How does a small protein grip a surface that mixes backbone hydrogen-bonding groups, greasy side chains and scattered charges? It must cover the hydrocarbon without stranding polar groups away from water. That is the problem posed to a 63-residue minibinder by a cytidylyltransferase domain-containing protein from Escherichia coli.

Target sequence: MRTKIIAIIPARSGSKGLRNKNALMLIDKPLLAYTIEAALQSEMFEKVIVTTDSEQYGAIAESYGADFLLRPEELATDKASSFEFIKHALSIYTDYESFALLQPTSPFRDSTHIIEAVKLYQTLEKYQCVVSVTRSNKPSQIIRPLDDYSTLSFLTLIIVNIIETQ

Starting binder: MKYKYYVINLKGKTPPKKKIGPIILADIEIPKDKEDDEEFIREAAKRYAEELFKDFLDVEIAQ

Predicted complex (target, then binder):
Amino acid sequence: MRTKIIAIIPARSGSKGLRNKNALMLIDKPLLAYTIEAALQSEMFEKVIVTTDSEQYGAIAESYGADFLLRPEELATDKASSFEFIKHALSIYTDYESFALLQPTSPFRDSTHIIEAVKLYQTLEKYQCVVSVTRSNKPSQIIRPLDDYSTLSFLTLIIVNIIETQ
Amino acid sequence: MKYKYYVINLKGKTPPKKKIGPIILADIEIPKDKEDDEEFIREAAKRYAEELFKDFLDVEIAQ
């Protein structure tokens, strides 16, 4: 029996740190688009949605093939818990047995990583979840070109600093 | 980019038989000086999962 999994990509325009970071271009696409494409390319999800307070991010989501869920401001703006958007999404998308939380600030997590995590999850028993972990980029990678992705590494540094301040 | 995956047992009640636990693909970033500290990494992953699911365990997973 195939487990129905919804991918939830949370994207707020007013996130602490850099405003509109999910619309910032990384090479030739918005940062948000990389996560949408990875989720779709993995073919592991019955649905991929972006939960957002931004019509702009909604438009980006649709242009890259995902659905979006516009969040009511009163449900999201005053919560220290950053996960109320998951409850909101699951109250609307009620047919799913599992969800995958895919942070858009991890643009280098690609479809292969998603497939690996989902395949591991499928071997698990009830009450278990999978958490993915990666090493934080160090500051020296921020200012030194390494290859053809030197500009990408510089742009990634800006994004990584925002992540690390959280 | 290398990713490691940690299986976290969710604290709480038996969920409804028709539902299974969620997948977290949250990319927890580990400081470089802790990248070889397996206990630190596992504890960070565990705390992240427990914080995420405390509201769900009270509402959805426990049912």

All structures and binding effects here are computed predictions, not bench measurements. Each step edits the incumbent, the best design so far.

## Step 1: Valines in the helix

Q: Is it true that L52V+D55V would leave binding unaffected?

A: No, predicted binding rises, making this the incumbent. Binder position 52 still touches target Phe83. Binder Asp55 sat near target Glu84, whereas valine packs against target Phe83, Glu84 and Lys87. Removing that repulsion plausibly helps, though the edits come together and the pose shifts.

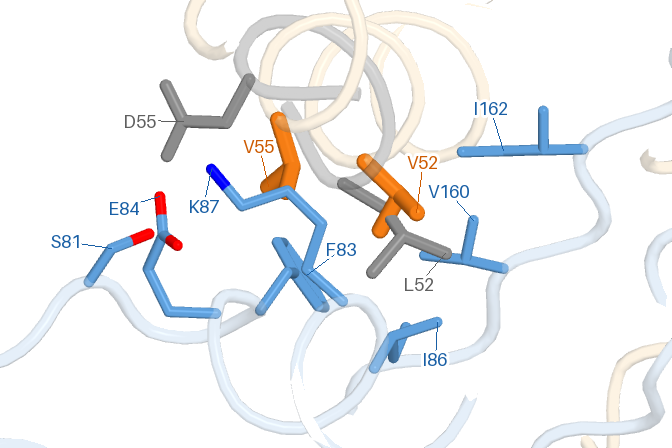
L52V+D55V near target Phe83, Glu84 and Lys87, with old side chains gray (overlaid on the new pose), new ones orange and target residues blue. The close-ups each come from a single predicted structure, whose polar contacts are dashed; the description keeps to bonds found in a majority of the models.

## Step 2: Loop and helix

Q: Would Y3L+A45M make a stronger or weaker candidate?

A: Weaker, the prediction suggests. Binder Tyr3 lay against target Arg109 and His113, and binder Ala45 against target Val131. The variant cannot be placed reliably, so lost loop packing or crowding by methionine remain guesses.

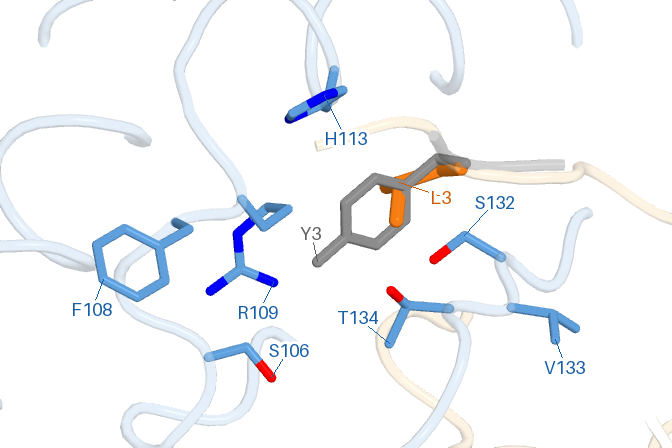
Y3L beside target Arg109, His113 and Thr134.

## Step 3: An amide and a methyl

Q: Hypothetically, would I20N+V52I make binding worse or better?

A: Neither, as modelled, so the incumbent stays. Binder position 20 trades target Leu90 and Phe99 for glancing contacts, while position 52 keeps target Phe83. Binder Asp27 loses its salt bridge to target Arg109, without evident net cost.

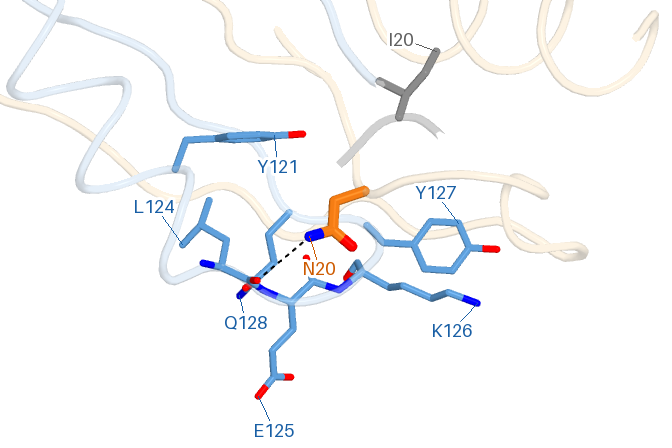
I20N near target Tyr121 and Lys126, with the old binder overlaid on the new pose.

## Step 4: Redistributing charge

Q: How does K2E+K4E+I24L+E43L compare with the incumbent?

A: It is predicted to outperform it, and takes over. Binder Glu2 and Glu4 keep their backbone bonds, and Glu4 adds a salt bridge to target Arg135. Binder Leu24 exchanges target Val118 and Tyr121 for Val130, while binder Leu43 finds target Ile162. Charge pairing and hydrophobic coverage may both contribute in this shifted pose.

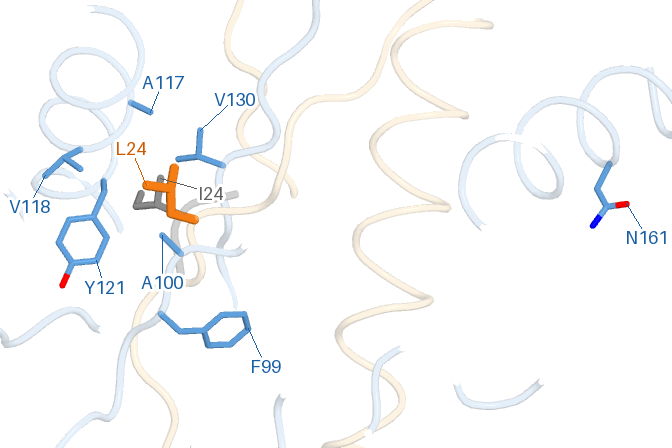
I24L among target Ala100, Ala117 and Val130.

## Step 5: A trim and a charge reversal

Q: Is binding unaffected by I8V+D27K?

A: No, it is expected to drop. Binder Val8 preserves the contacts with target Cys129. Binder Lys27, however, loses aspartate's hydrogen bond to target Ser106 and salt bridge to target Arg109. A positive charge near that arginine is the likelier culprit.

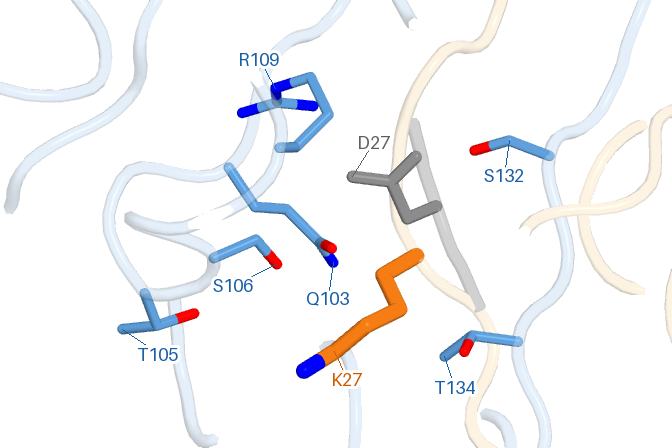
D27K near target Gln103, Ser106 and Arg109.

## Step 6: Larger loop residues

Q: Would G12I+L25F be stronger or weaker?

A: Neither; it seems equivalent in the model and is not kept. Binder Ile12 gains contact with target Tyr127. Binder Phe25 still touches target Val131 but loses a backbone bond to Val130, so the changes may cancel.

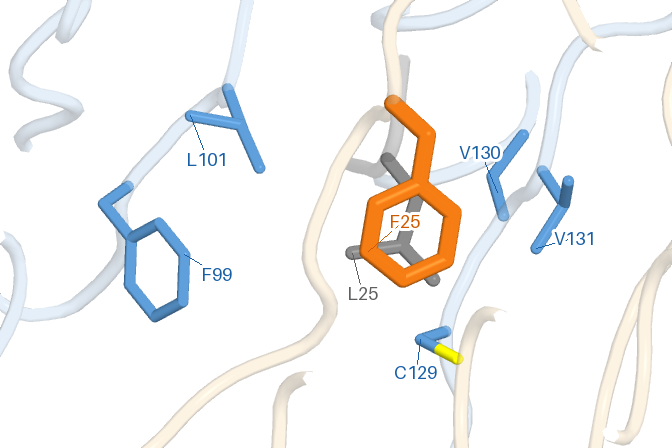
L25F beside target Val130 and Val131.

## Step 7: Two new charges

Q: Would I8E+L25R make this binder worse or better?

A: Far worse, by prediction. Binder Ile8 and Leu25 rested against target Cys129 and Val131, respectively. No dependable pose emerges, but burying charges along that nonpolar strand would probably be costly.

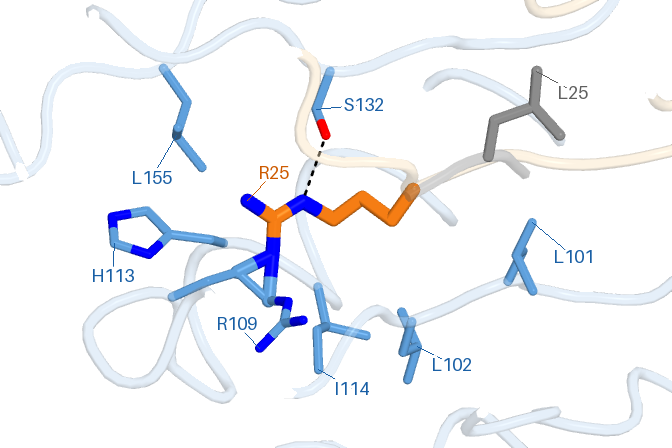
L25R near target Leu102, Arg109 and Ile114.

## Step 8: One carbon each way

Q: How does L10V+D27E measure up?

A: It probably matches the incumbent, which stays. Binder Val10 keeps its backbone bond to target Tyr127 but sheds leucine's packing. Binder Glu27 still reaches target Ser106 and Arg109, suggesting that either acid fits.

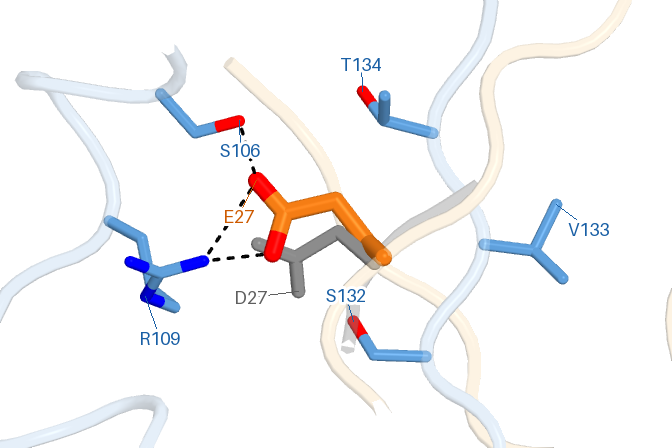
D27E beside target Ser106, Arg109 and Ser132.

## Step 9: Two aromatic rings

Q: Is it true that V7Y+E51F would make no difference?

A: No, predicted binding drops sharply. Binder Tyr7 retains target Leu120 and Leu124 but loses Gln128, while binder Phe51 keeps glutamate's packing partners. These modest changes do not explain so large a fall.

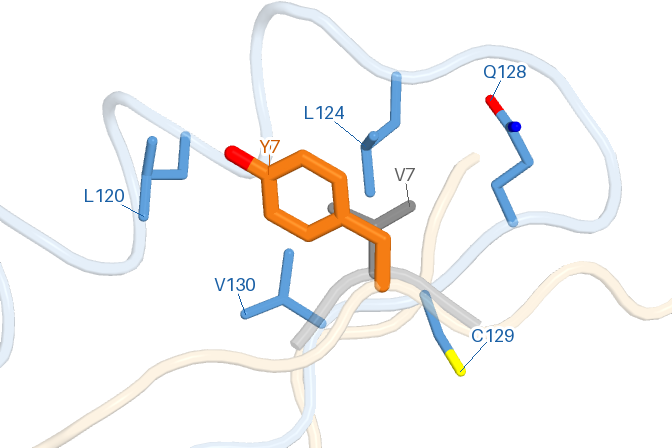
V7Y beside target Leu120, Leu124 and Gln128.

## Step 10: Two flexible side chains

Q: Would Y3R+P22M be a stronger or weaker candidate?

A: Stronger, the model suggests, and it becomes the incumbent. Binder Arg3 keeps tyrosine's neighbors. Binder Met22 now lies against target Phe99 and Cys129 and pairs its backbone with target Val130. Replacing proline frees a backbone NH, which may improve strand pairing, though neither edit is tested alone.

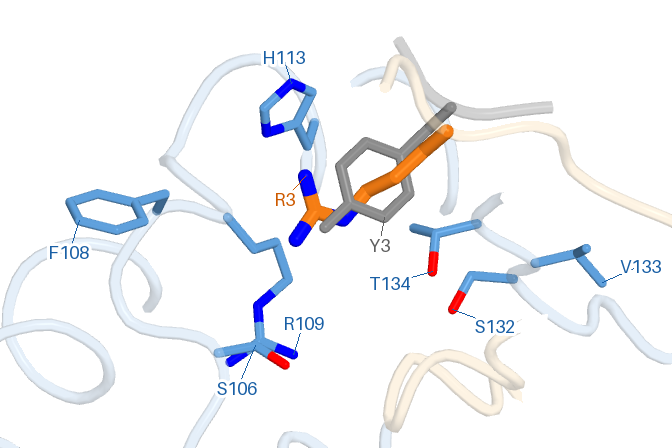
Y3R beside target Arg109, His113 and Thr134.

## Step 11: Shuffling polarity

Q: Hypothetically, would I8T+T14L+D33Q+D58Q worsen or improve binding?

A: Predicted binding is far worse. Binder Thr8 keeps its backbone bond to target Cys129 but loses the packing, and binder Gln33 loses aspartate's hydrogen bonds to target Ser140. Either loss could matter. Binder Leu14 gains target Tyr127, while position 58 remains peripheral.

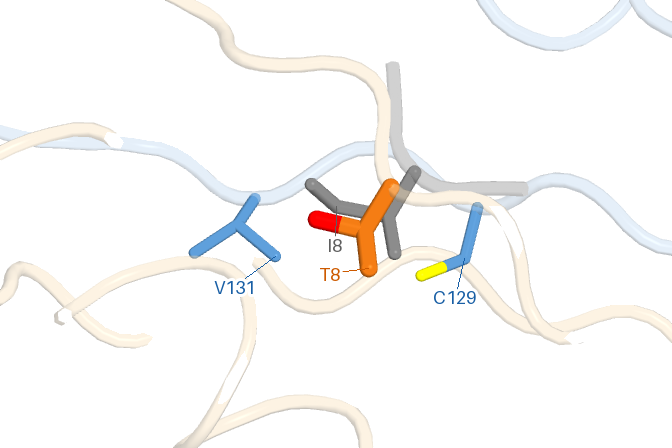
I8T near target Cys129 and Val131.

## Step 12: A pair of leucines

Q: How does T14L+G21L compare with the incumbent?

A: It is expected to underperform. Binder Leu14 again reaches target Tyr127, but binder Leu21 loses glycine's backbone bonds to target Glu97 and Phe99. A side chain here may be awkward for the strand to accommodate.

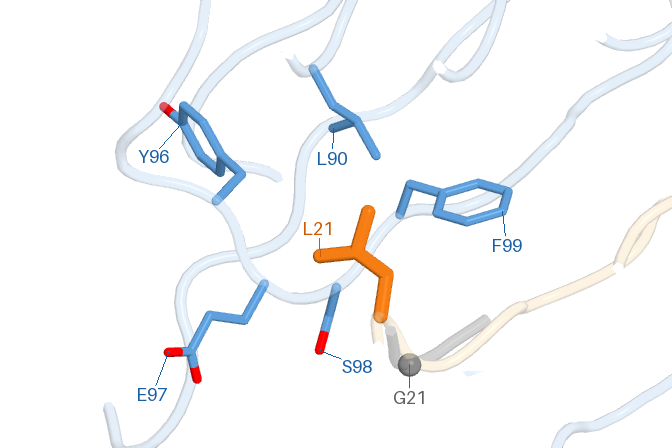
G21L near target Glu97, Ser98 and Phe99, with the old binder overlaid on the new pose.

## Step 13: Reshaping hydrophobic residues

Q: Would I28L+F56L leave binding unaffected?

A: No, computed binding rises, and both edits carry forward. Binder Leu28 keeps its backbone bonds and adds packing against target Val133. Binder Leu56 retains target Phe99 but releases Ile86 and Leu90. A better overall fit is plausible, though the credit cannot be divided.

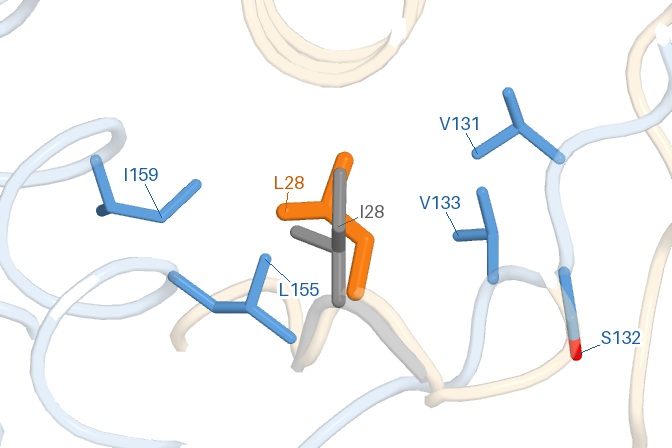
I28L beside target Ser132, Val133 and Ile159.

## Step 14: A proline and an acid

Q: Would A26P+K32E be stronger or weaker?

A: Neither; the prediction is level, and the incumbent stays. Binder Pro26, lacking a backbone NH, trades bonds to target Leu101 and Gln103 for contact with Val131. Binder Glu32 lets go of target Asn137 and Lys138. New hydrogen bonds near the binder's N-terminus may compensate.

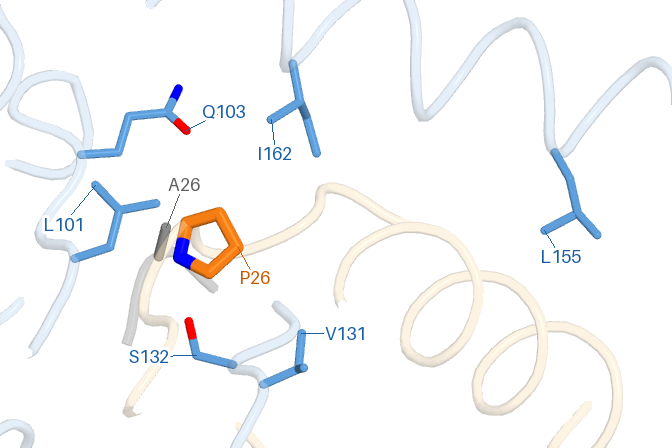
A26P near target Leu101, Gln103 and Val131.

## Step 15: More hydrocarbon

Q: Would G21Y+M22F+E29L+V55L make binding worse or better?

A: Far worse, as modelled. Binder Tyr21 keeps glycine's backbone bonds, but neighboring Phe22 loses the one to target Val130. Binder Leu29 forfeits a hydrogen bond to target Ser136, while binder Leu55 adds contact with target Glu84. Adjacent rings may strain the strand, but no cause is isolated.

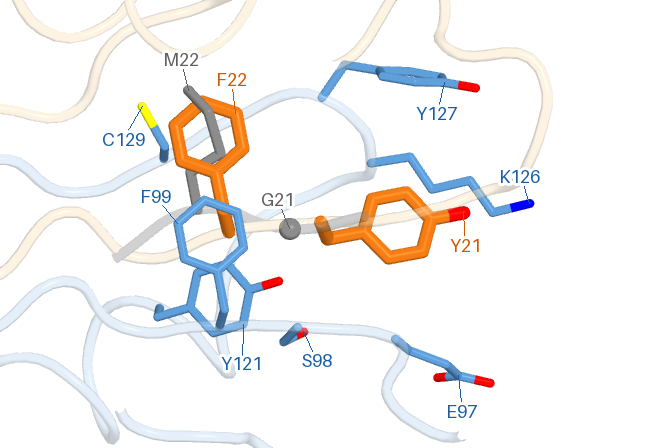
G21Y+M22F among target Phe99, Tyr121 and Cys129.

## Step 16: Two prolines

Q: How does A26P+E29P fare against the incumbent?

A: It probably matches it, and is not adopted. Binder Pro26 repeats its earlier trade, and binder Pro29 swaps target Ser136 for Ile162. The hydrogen bond to that serine therefore looks dispensable.

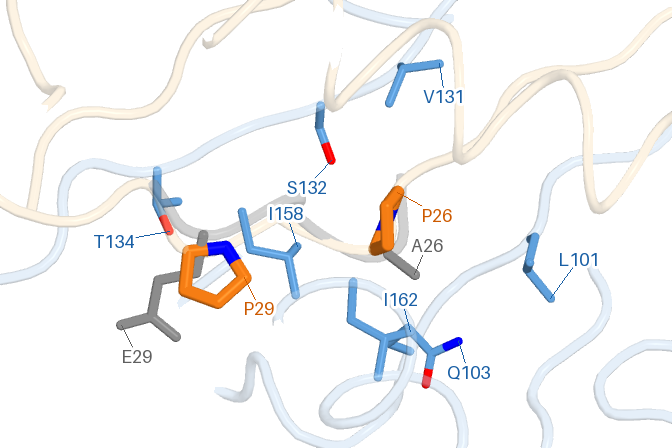
A26P+E29P near target Val131, Thr134 and Ile162.

## Step 17: Two tryptophans

Q: Is it true that R3W+Y5W would leave binding unchanged?

A: No, predicted binding falls. Binder Trp3 exchanges target Thr134 for Phe108. Binder Trp5 gains packing but loses tyrosine's hydrogen bond to the backbone of target His113. Extra surface may not repay the missing hydroxyl.

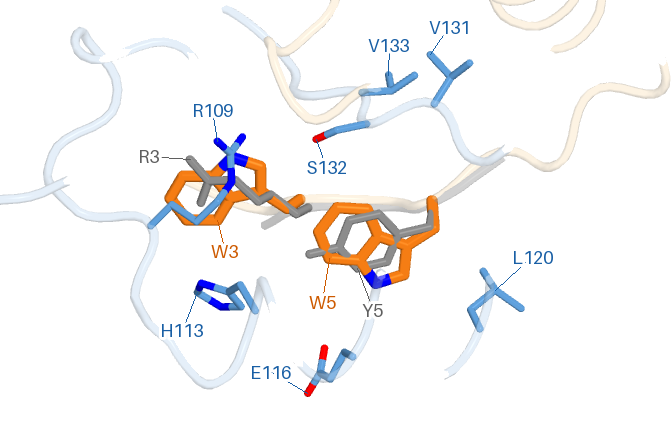
R3W+Y5W near target Arg109, His113 and Leu120.

## Step 18: Tyrosine and isoleucine

Q: Would R3Y+V7I be a stronger or weaker candidate?

A: Weaker, the model suggests. Both positions keep their packing partners, and binder Tyr3 even adds a hydrogen bond to the backbone of target Arg109. The contacts leave this result unexplained.

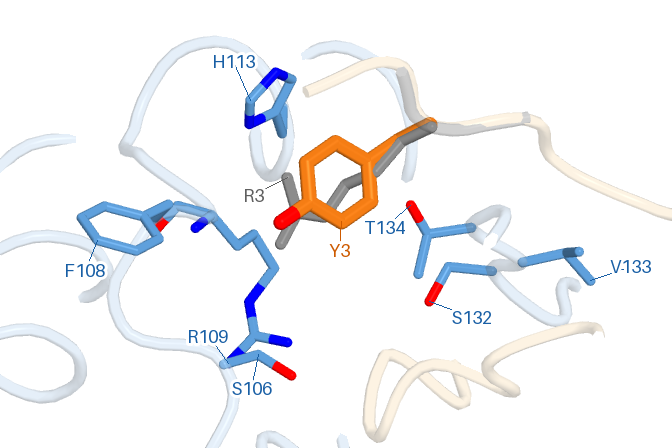
R3Y beside target Arg109, His113 and Thr134.

## What this target wants

The best design comes from step 13 and is predicted to be far better than the start. It carries K2E+Y3R+K4E+P22M+I24L+I28L+E43L+L52V+D55V+F56L.

Final binder: MEREYYVINLKGKTPPKKKIGMILLADLEIPKDKEDDEEFIRLAAKRYAEEVFKVLLDVEIAQ

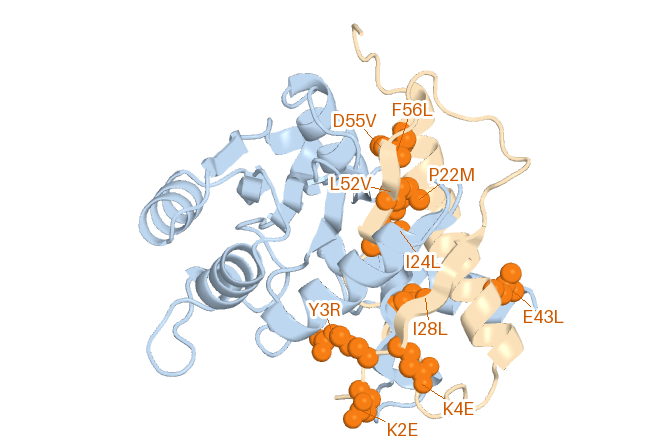
The final complex, with the target pale blue, the binder pale orange and side chains changed from the start as orange spheres.

The predictions favor an interface built on backbone pairing: binder positions 4 to 10 and 21 to 30 run along target stretches Glu97 to Leu101 and Tyr127 to Ser136. Because edits come in groups, side-chain preferences are inferences.

On the binder, the favored pattern is arginine at 3, an acid at 4 facing target Arg135, tyrosine at 5, valine at 7, isoleucine at 8 and glycine at 21. Hydrophobic residues suit 22, 24, 25 and 28, while an acid at 27 and aspartate at 33 meet target Ser106 and Ser140. Along the binder's helix, aliphatic residues at 43, 52, 55 and 56 cover target Ile162, Phe83 and Phe99.

The predictions argue against polar residues at binder position 8, positive charge at 25 or 27, added bulk at 7 or 21, and an acid at 55 beside target Glu84.